Mutational analysis of a nanobody designed against a bacterial DUF5615 domain-containing protein

Target sequence, possibly one domain of the full protein: MKVYLDDDMDSNVLIGLLEKAGHKVVSPRAAGTRGQTDENHLRYAAEQGFVLLTANAVDFIELHQQWMSRRETHHGILIVYRENNPVQDMTLQEIAQAITRVERSGLGLENSYQNLNFWRGGGQA

Starting nanobody (VHH) sequence: QVKLEESGGGLVQAGGSLRLSCAASGSTSSLDQMGWFRQAPGKEREFVADIKIADGSTYYADSVKGRFTIYRDNYKNTVYLQMNSLKPEDTAVYYCNAWDVKKKAPYWGQGTQVTVSS

Predicted structure:
């Protein structure tokens, strides 16, 4: 999968895990987009053909809805929900594994947002 | 707490149809999506479909697009999965799920078996 990281997901460890899993990854540091607005991050991802990964659910769901109403398009948004609780939150390894599960599922992500926490750990009932 | 109850699974021949139901009860005001995952024996759980509660938008896995339809009954906090043109590869336990935006927590049903014979 081609993944662009939002500033809040920009981690050398996560980049390494995603690349080891066979994903192509771009960080804001590498793209020269560090510290830009959420819309500029989504625009970069959309223009470059990347799925955006973020932990900022509220702002990116709102941007998505605004873009759909304006008939703008993107290649998908993956949202990680976090509580700043290392017991409850997905680890970086779990995030990378969840992204791989999304790719292997064949789910088309164009013009959609998806909750990545549903893809954690195989989701056994 | 939210409770999800699935129904409508069963045995059906290939080419047939089933409708799954998922009723949500309890403290449902913070749910922002409901959907379905499925798990076949020996495989990982996979996404099937979801519906966003705020705007009614729907999303489907490529393997079910055009055959399955997810929709919601506003009166009953119930989500349905209409499954048409069923194939043996659709055989799985189907799990309803929901996301609570305040608790940032998933809810899962107990699952309902769908078996498609050739």
């Amino acid at each position: 999968m081609k993944v662009y990281l939002d500033d809040d997901m920009d981690s050398n460890v996560l980049i390494g895990l995603l690349e080891k899993a066979g994903h192509k990854v771009v960080s804001p540091r590498a793209a020269g987009t560090r510290g830009q607005t959420d819309e500029n991050h989504l625009r970069y991802a959309a223009e470059q053909g990347f799925v955006l990964l973020t932990a900022n659910a509220v702002d990116f769901i709102e941007l998505h809805q605004q873009w759909m109403s304006r008939r703008e398009t993107h290649h998908g948004i993956l949202i990680v929900y976090r509580e700043n609780n290392p017991v409850q939150d997905m680890t970086l390894q779990e995030i990378a594994q969840a992204i791989t599960r999304v790719e292997r599922s064949g789910l088309g992500l164009e013009n959609s947002y998806q909750n990545l926490n549903f893809w954690r750990g195989g989701g056994q009932a | 707490q939210v409770k999800l109850e699935e129904s409508g699974g069963g045995l059906v021949q290939a080419g047939g149809s089933l409708r799954l139901s998922c009723a949500a009860s309890g403290s449902t005001s913070s749910l922002d999506q409901m959907g379905w995952f499925r798990q076949a024996p020996g495989k990982e759980r996979e996404f099937v479909a979801d519906i966003k509660i705020a705007d009614g938008s729907t999303y489907y896995a490529d393997s079910v697009k055009g055959r399955f339809t997810i929709y919601r009954d506003n009166y009953k906090n119930t989500v349905y999965l209409q499954m048409n043109s069923l194939k043996p590869e659709d055989t799985a336990v189907y799990y309803c799920n929901a996301w609570d935006v305040k608790k940032k927590a998933p809810y899962w049903g107990q699952g309902t078996q769908v078996t498609v014979s050739s």

The starting design sits on a site formed by the target's helical Asn117, Phe118 and Trp119, the strand from Tyr113 to Asn115, and loops bearing Tyr81, Glu83, Leu107 and Ser112. The nanobody meets this surface with both its complementarity-determining regions (CDRs) and its framework. Each round mutates the running best, initially the starting design, and is compared with it. Residues are numbered sequentially along each chain, not by an antibody scheme. Every structure and outcome here comes from computational prediction, not from an assay.

Round 1. K52Y in CDR2 is combined with A98D in CDR3. The binder's Lys52 lies against the target's Tyr113 and hydrogen-bonds to its backbone, while Ala98 only grazes the target's Phe118. All told, the variant is predicted to bind more weakly, and it is set aside. No reliable pose emerges. Tyrosine lacks the flexible reach of lysine, and aspartate brings a charge near an aromatic ring, so either mutation could be responsible.

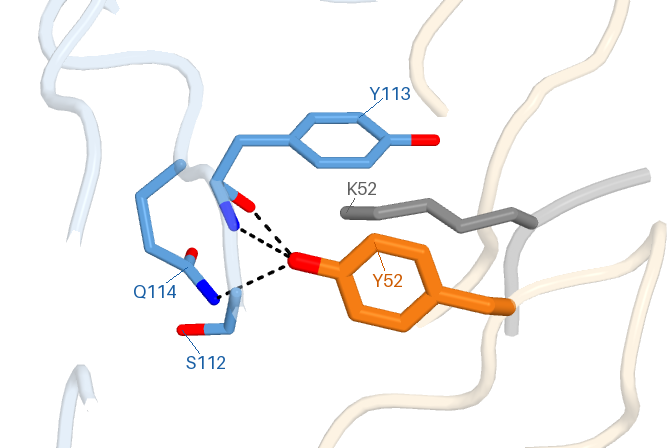
K52Y beside the target's Ser112, Tyr113 and Gln114, with the old side chain in gray, the new one in orange and target residues in blue. Here and below, any dashes link polar atoms that lie close in one sampled model; the discussion ignores those that don't recur across predictions.

Round 2. W99E replaces a CDR3 tryptophan that rests against the target's Tyr81, Asn115, Asn117 and Phe118. The mutant looks like a large step backward in predicted binding and is dropped. The complex can no longer be modelled with confidence. A broad indole ring probably fills the space among these aromatic and amide groups in a way that a smaller, charged glutamate cannot.

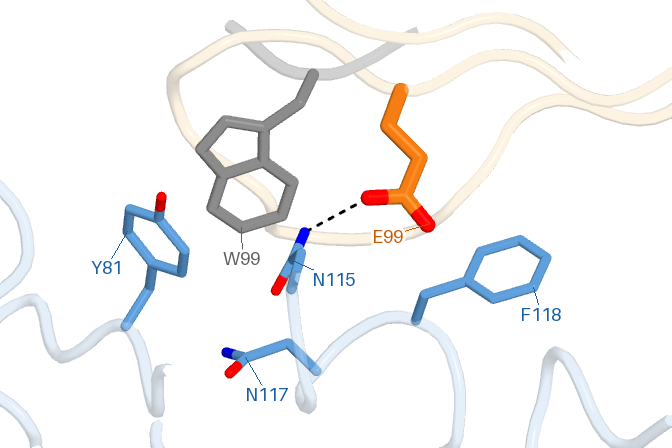
W99E with the target's Tyr81, Asn115, Asn117 and Phe118.

Round 3. K52L is paired with K104Y. The binder's Lys52 engages the target's Tyr113 as before, and Lys104, in CDR3, forms a salt bridge with the target's Glu83 and a hydrogen bond to the backbone of Arg82. The pair is expected to impair binding severely, so the starting design stands. Its placement on the target is uncertain. Removing both amino groups plausibly costs polar anchors at separate parts of the site, although their shares cannot be distinguished.

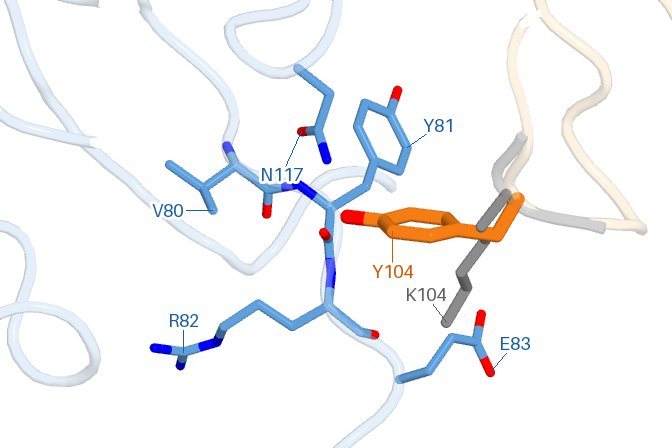
K104Y, with the variant laid onto the earlier design's pose, near the target's Val80, Tyr81, Arg82, Glu83 and Asn117.

Round 4. Y59L changes a CDR2 tyrosine that contacts the target's Ser112. Overall, the variant is predicted to bind far more strongly, and it becomes the running best. Leu59 keeps the contact with Ser112 and also reaches the target's Leu107. A compact, branched hydrocarbon seems to fit this loop better than a flat ring, allowing one leucine to settle against another.

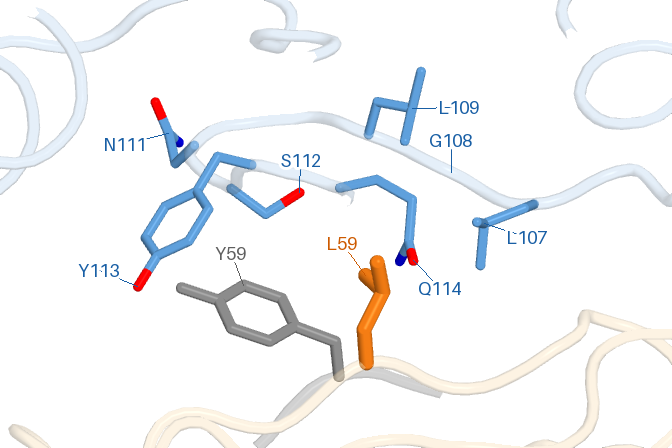
Y59L beside the target's Leu107, Gly108, Leu109 and Asn111 through Gln114.

Round 5. K52F, made alone, replaces the binder lysine that lies along the target's Tyr113 and bonds to its backbone. In the prediction this is a major setback, and lysine is retained. The mutant has no dependable pose. Tyrosine, leucine and phenylalanine have now all appeared here in poorer variants, though only this round isolates the position. The likely need is for a slender chain that both packs and delivers a hydrogen-bond donor to the backbone.

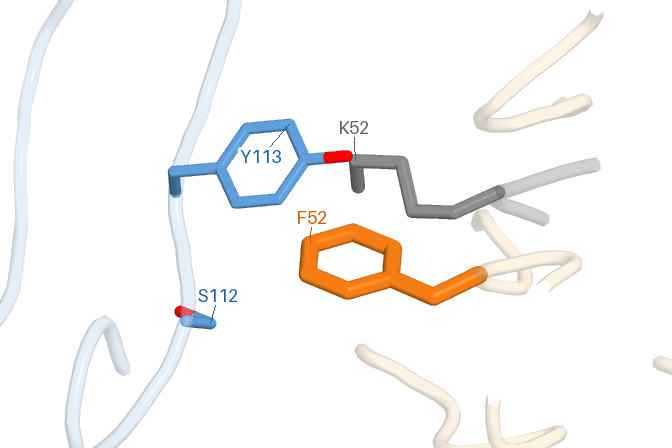
K52F next to the target's Ser112 and Tyr113.

Round 6. Q33F in CDR1 accompanies D50I in CDR2. The binder's Gln33 touches the target's Phe118, and Asp50 hydrogen-bonds to the target's Gln114. Together the mutations are expected to weaken binding greatly, and neither is kept. The model finds no convincing arrangement of the complex. Isoleucine cannot make the aspartate's hydrogen bond, and phenylalanine may crowd Phe118, but neither explanation is tested separately.

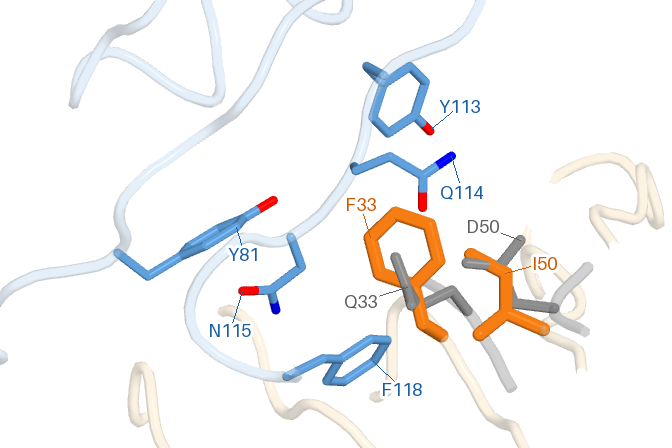
Q33F and D50I with the target's Tyr81, Tyr113, Gln114, Asn115 and Phe118.

Round 7. P106L alters a CDR3 proline that rests on the target's Phe118. On balance, the variant is predicted to bind about as well as the running best, which stays unchanged. Leu106 also rests on Phe118, while the binder's Glu44 loses its salt bridge to the target's Arg101 and its Trp108 leaves Phe118. The proline ring appears dispensable, but another nonpolar side chain offers no evident advantage.

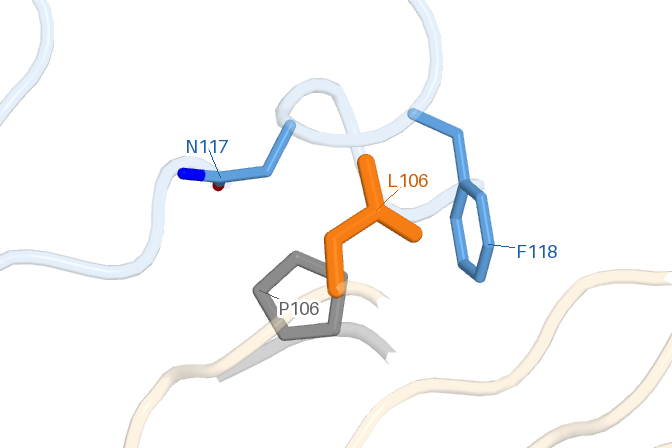
P106L near the target's Asn117 and Phe118.

Round 8. P106E places a carboxylate at the same position, again removing the proline that touches the target's Phe118. The mutant looks like an improvement in predicted binding and is carried forward with Y59L. Glu106 contacts the target's Tyr81, Asn117 and Phe118 and hydrogen-bonds to Asn115 and Asn117. The binder's Trp99 trades its contact with Asn117 for the target's Ile61 and Ile79 and a hydrogen bond to Tyr81, while the binder's Gln33 leaves Phe118. Glutamate probably succeeds by preserving the packing of proline and leucine while also accepting hydrogen bonds from the nearby amides.

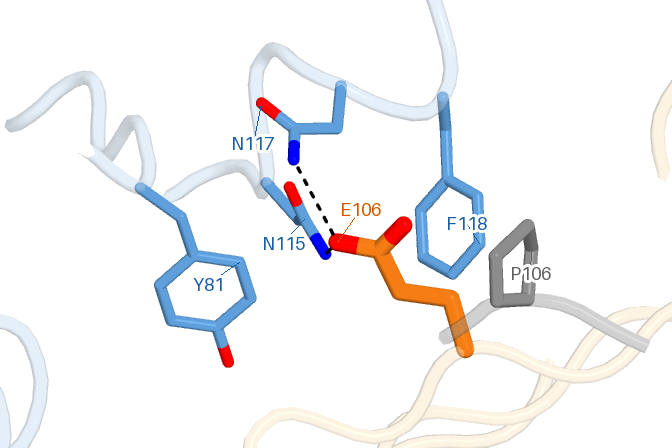
P106E among the target's Tyr81, Asn115, Asn117 and Phe118.

Round 9. V101F enlarges a CDR3 valine that, in the running best, nestles against the target's helical Ala57, Val58 and Ile61. The mutation is expected to impair binding markedly and is discarded. Phe101 finds no lasting contact, and the binder's Trp99 loses the target's Ile61, Ile79 and Tyr113. A new hydrogen bond from the binder's Arg45 to the target's Gly123 backbone does not compensate. The ring is probably too large for this patch and disturbs the neighbouring tryptophan.

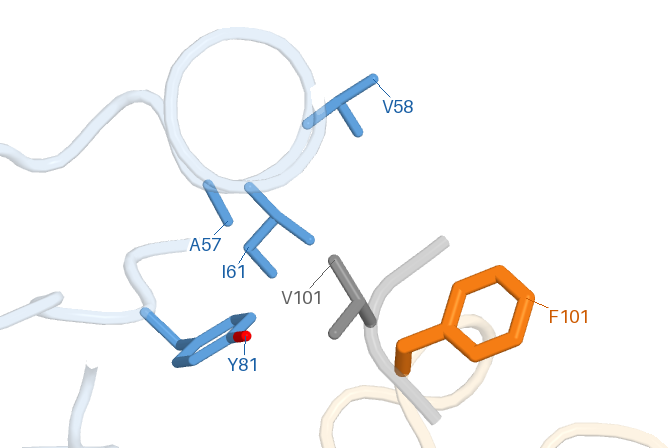
V101F with the target's Ala57, Val58, Ile61 and Tyr81.

Round 10. L59F changes the CDR2 leucine, which now contacts the target's Ser112 and Gln114. Taken as a whole, the variant is predicted to bind far more weakly, so leucine stays. Phe59 touches only Ser112. Farther away, the binder's Lys104 loses its salt bridge to the target's Glu83, and Glu106 its hydrogen bonds to the target's Asn115 and Asn117. Since tyrosine is also inferior here, an aromatic ring may fit poorly enough to shift the whole nanobody.

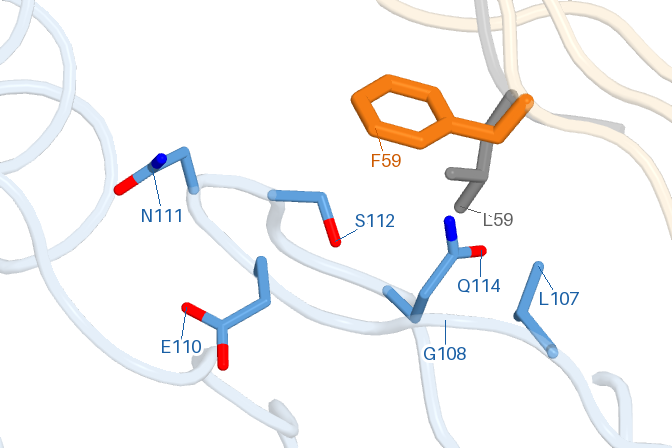
L59F beside the target's Leu107, Gly108, Glu110, Asn111, Ser112 and Gln114.

Round 11. L59N substitutes an amide of similar size for the same leucine beside the target's Ser112 and Gln114. The mutant shows a steep decline in predicted binding and is not retained. Asn59 touches the target's Leu107 instead, and the binder's Asp62 gains the target's Gly106, but its Trp99 loses the target's Ile61, Ile79 and Tyr113. Comparing all the residues tried suggests that position 59 needs both the compact shape and the nonpolar character of leucine.

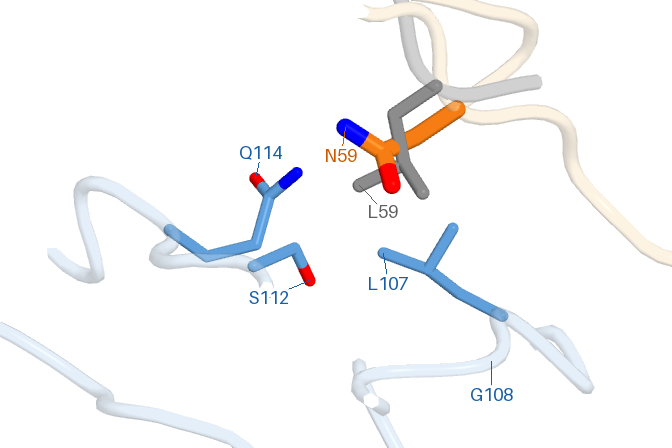
L59N near the target's Leu107, Gly108, Ser112 and Gln114.

Round 12. D100G and Y107D both alter CDR3, where Asp100 only brushes the target's Tyr81 and Tyr107 only brushes its Phe118. The pair is expected to reduce binding, and the running best is unchanged. The new residues remain just as marginal, yet the binder's Glu106 loses its hydrogen bonds to the target's Asn115 and Asn117. Glycine may loosen the loop, or the new aspartate may unsettle the adjacent glutamate; the cause remains open.

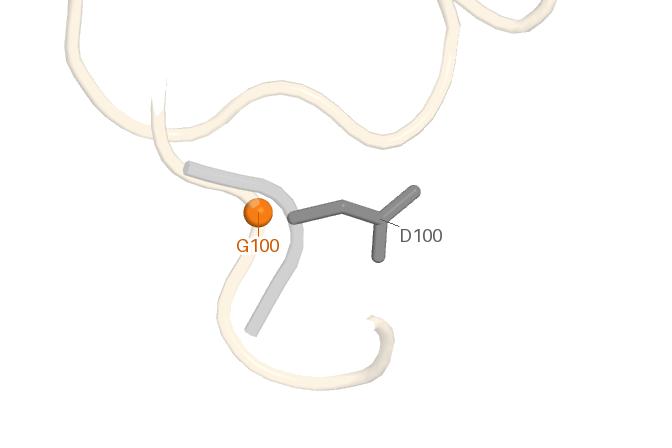
D100G, with no target residue close enough to be drawn.

Round 13. N97K lengthens and charges a CDR3 residue that lies against the target's Phe118. Altogether, the variant is predicted to bind much more weakly and is rejected. It cannot be placed on the target reliably. Phe118 is closely surrounded by binder side chains, which probably leaves room for a short, neutral amide but not for a long chain whose charge needs water or a partner.

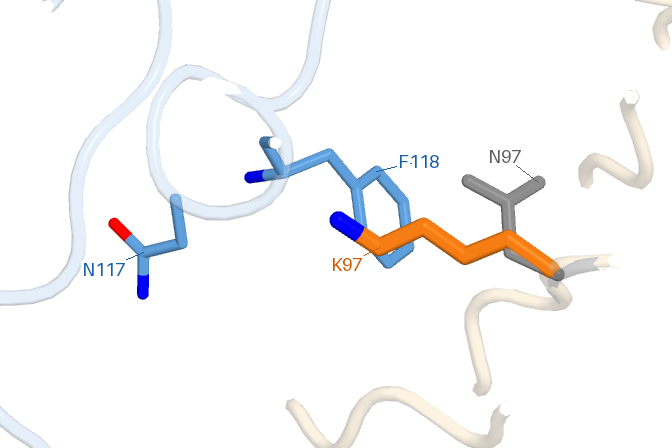
N97K, with the variant laid onto the earlier design's pose, beside the target's Asn117 and Phe118.

Round 14. D55L in CDR2 is combined with D100F in CDR3. The binder's Asp55 has no persistent target contact, and Asp100 scarcely meets the target's Tyr81. The mutant looks like a gain in predicted binding, and both mutations join the running best. Leu55 reaches the target's helical Gln65 and Met68, and the binder's Glu106 gains a hydrogen bond to Tyr81, whereas Phe100 makes no stable contact. New nonpolar packing at position 55 is a plausible explanation, but an indirect contribution from Phe100 cannot be excluded.

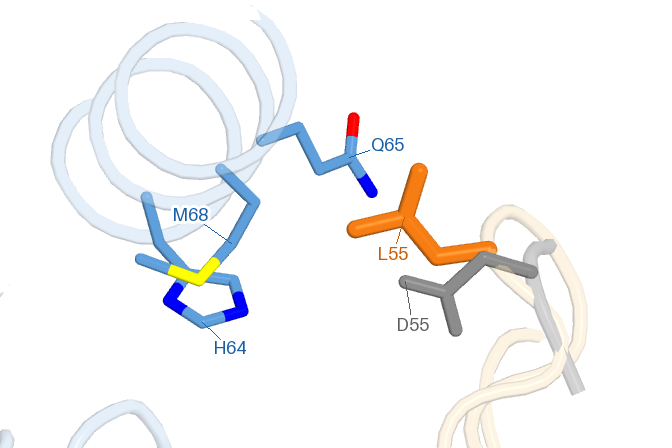
D55L with the target's His64, Gln65 and Met68.

Round 15. A98Y enlarges the CDR3 alanine at the fringe of the target's Phe118. The mutation is expected to impair binding and is not adopted. Tyr98 still only grazes Phe118. The binder's Leu31 gains the target's Val58 and its Ala105 backbone bonds to the target's Tyr81, but Leu55 loses the target's Met68, and Val101 loses the target's Ala57 and Val58. The effect seems indirect, perhaps a reshaping of CDR3. A small, neutral residue here would also be consistent with the variant containing A98D.

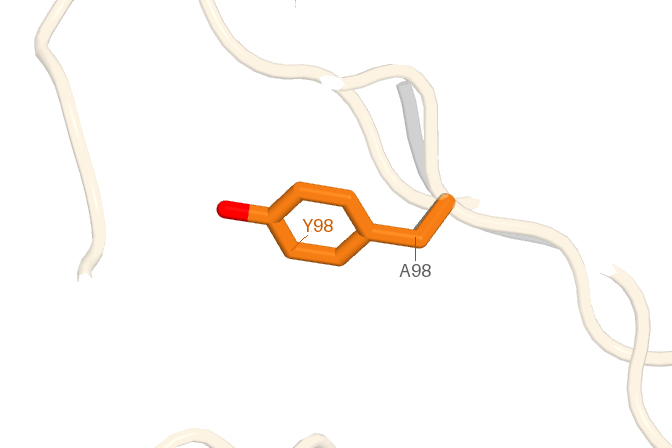
A98Y, for which no target residue lies near enough to be drawn.

The best design overall comes from round 14 and carries D55L, Y59L, D100F and P106E. Its interface is modelled with confidence, and it is predicted to bind far more strongly than the starting design.

Final sequence: QVKLEESGGGLVQAGGSLRLSCAASGSTSSLDQMGWFRQAPGKEREFVADIKIALGSTLYADSVKGRFTIYRDNYKNTVYLQMNSLKPEDTAVYYCNAWFVKKKAEYWGQGTQVTVSS

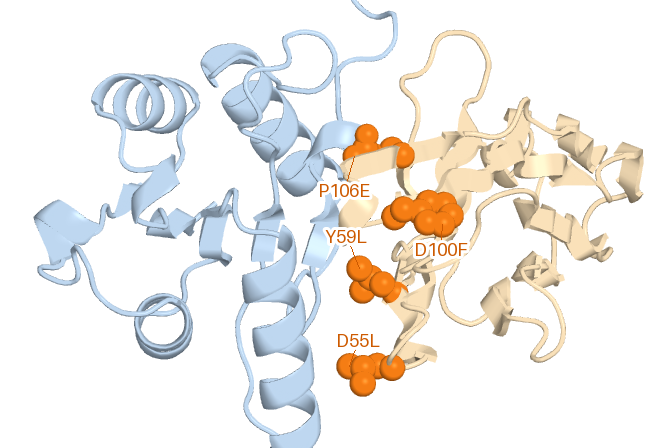
The final complex, with the target in pale blue, the binder in pale orange and the side chains that differ from the start as orange spheres.

The predictions favor a binder that surrounds the target's Phe118 and Trp119, using framework Phe37, Phe47 and Trp108 together with CDR3. Within that loop, they favor a short, neutral residue at 97, the broad ring of tryptophan at 99, and a small hydrophobic residue at 101 against the target's Ala57, Val58 and Ile61. Position 106 is best served by glutamate, which in the final model hydrogen-bonds to the target's Tyr81 and Asn115. In CDR2, the preferred residues are lysine at 52, reaching the target's Tyr113 backbone, and leucine at 59, beside the target's Leu107.

The support is less direct for the binder's Leu55 against the target's Met68, Asp50 with the target's Gln114, and Lys104 with the target's Glu83, since each was changed only alongside another residue. The predictions disfavor aromatic rings at binder positions 52, 59, 98 and 101, asparagine at 59, lysine at 97 and glutamate at 99. Bulk and hydrophobicity alone appear insufficient: the modelled site favors nonpolar side chains sized to their patches, and polar ones that reach a specific partner.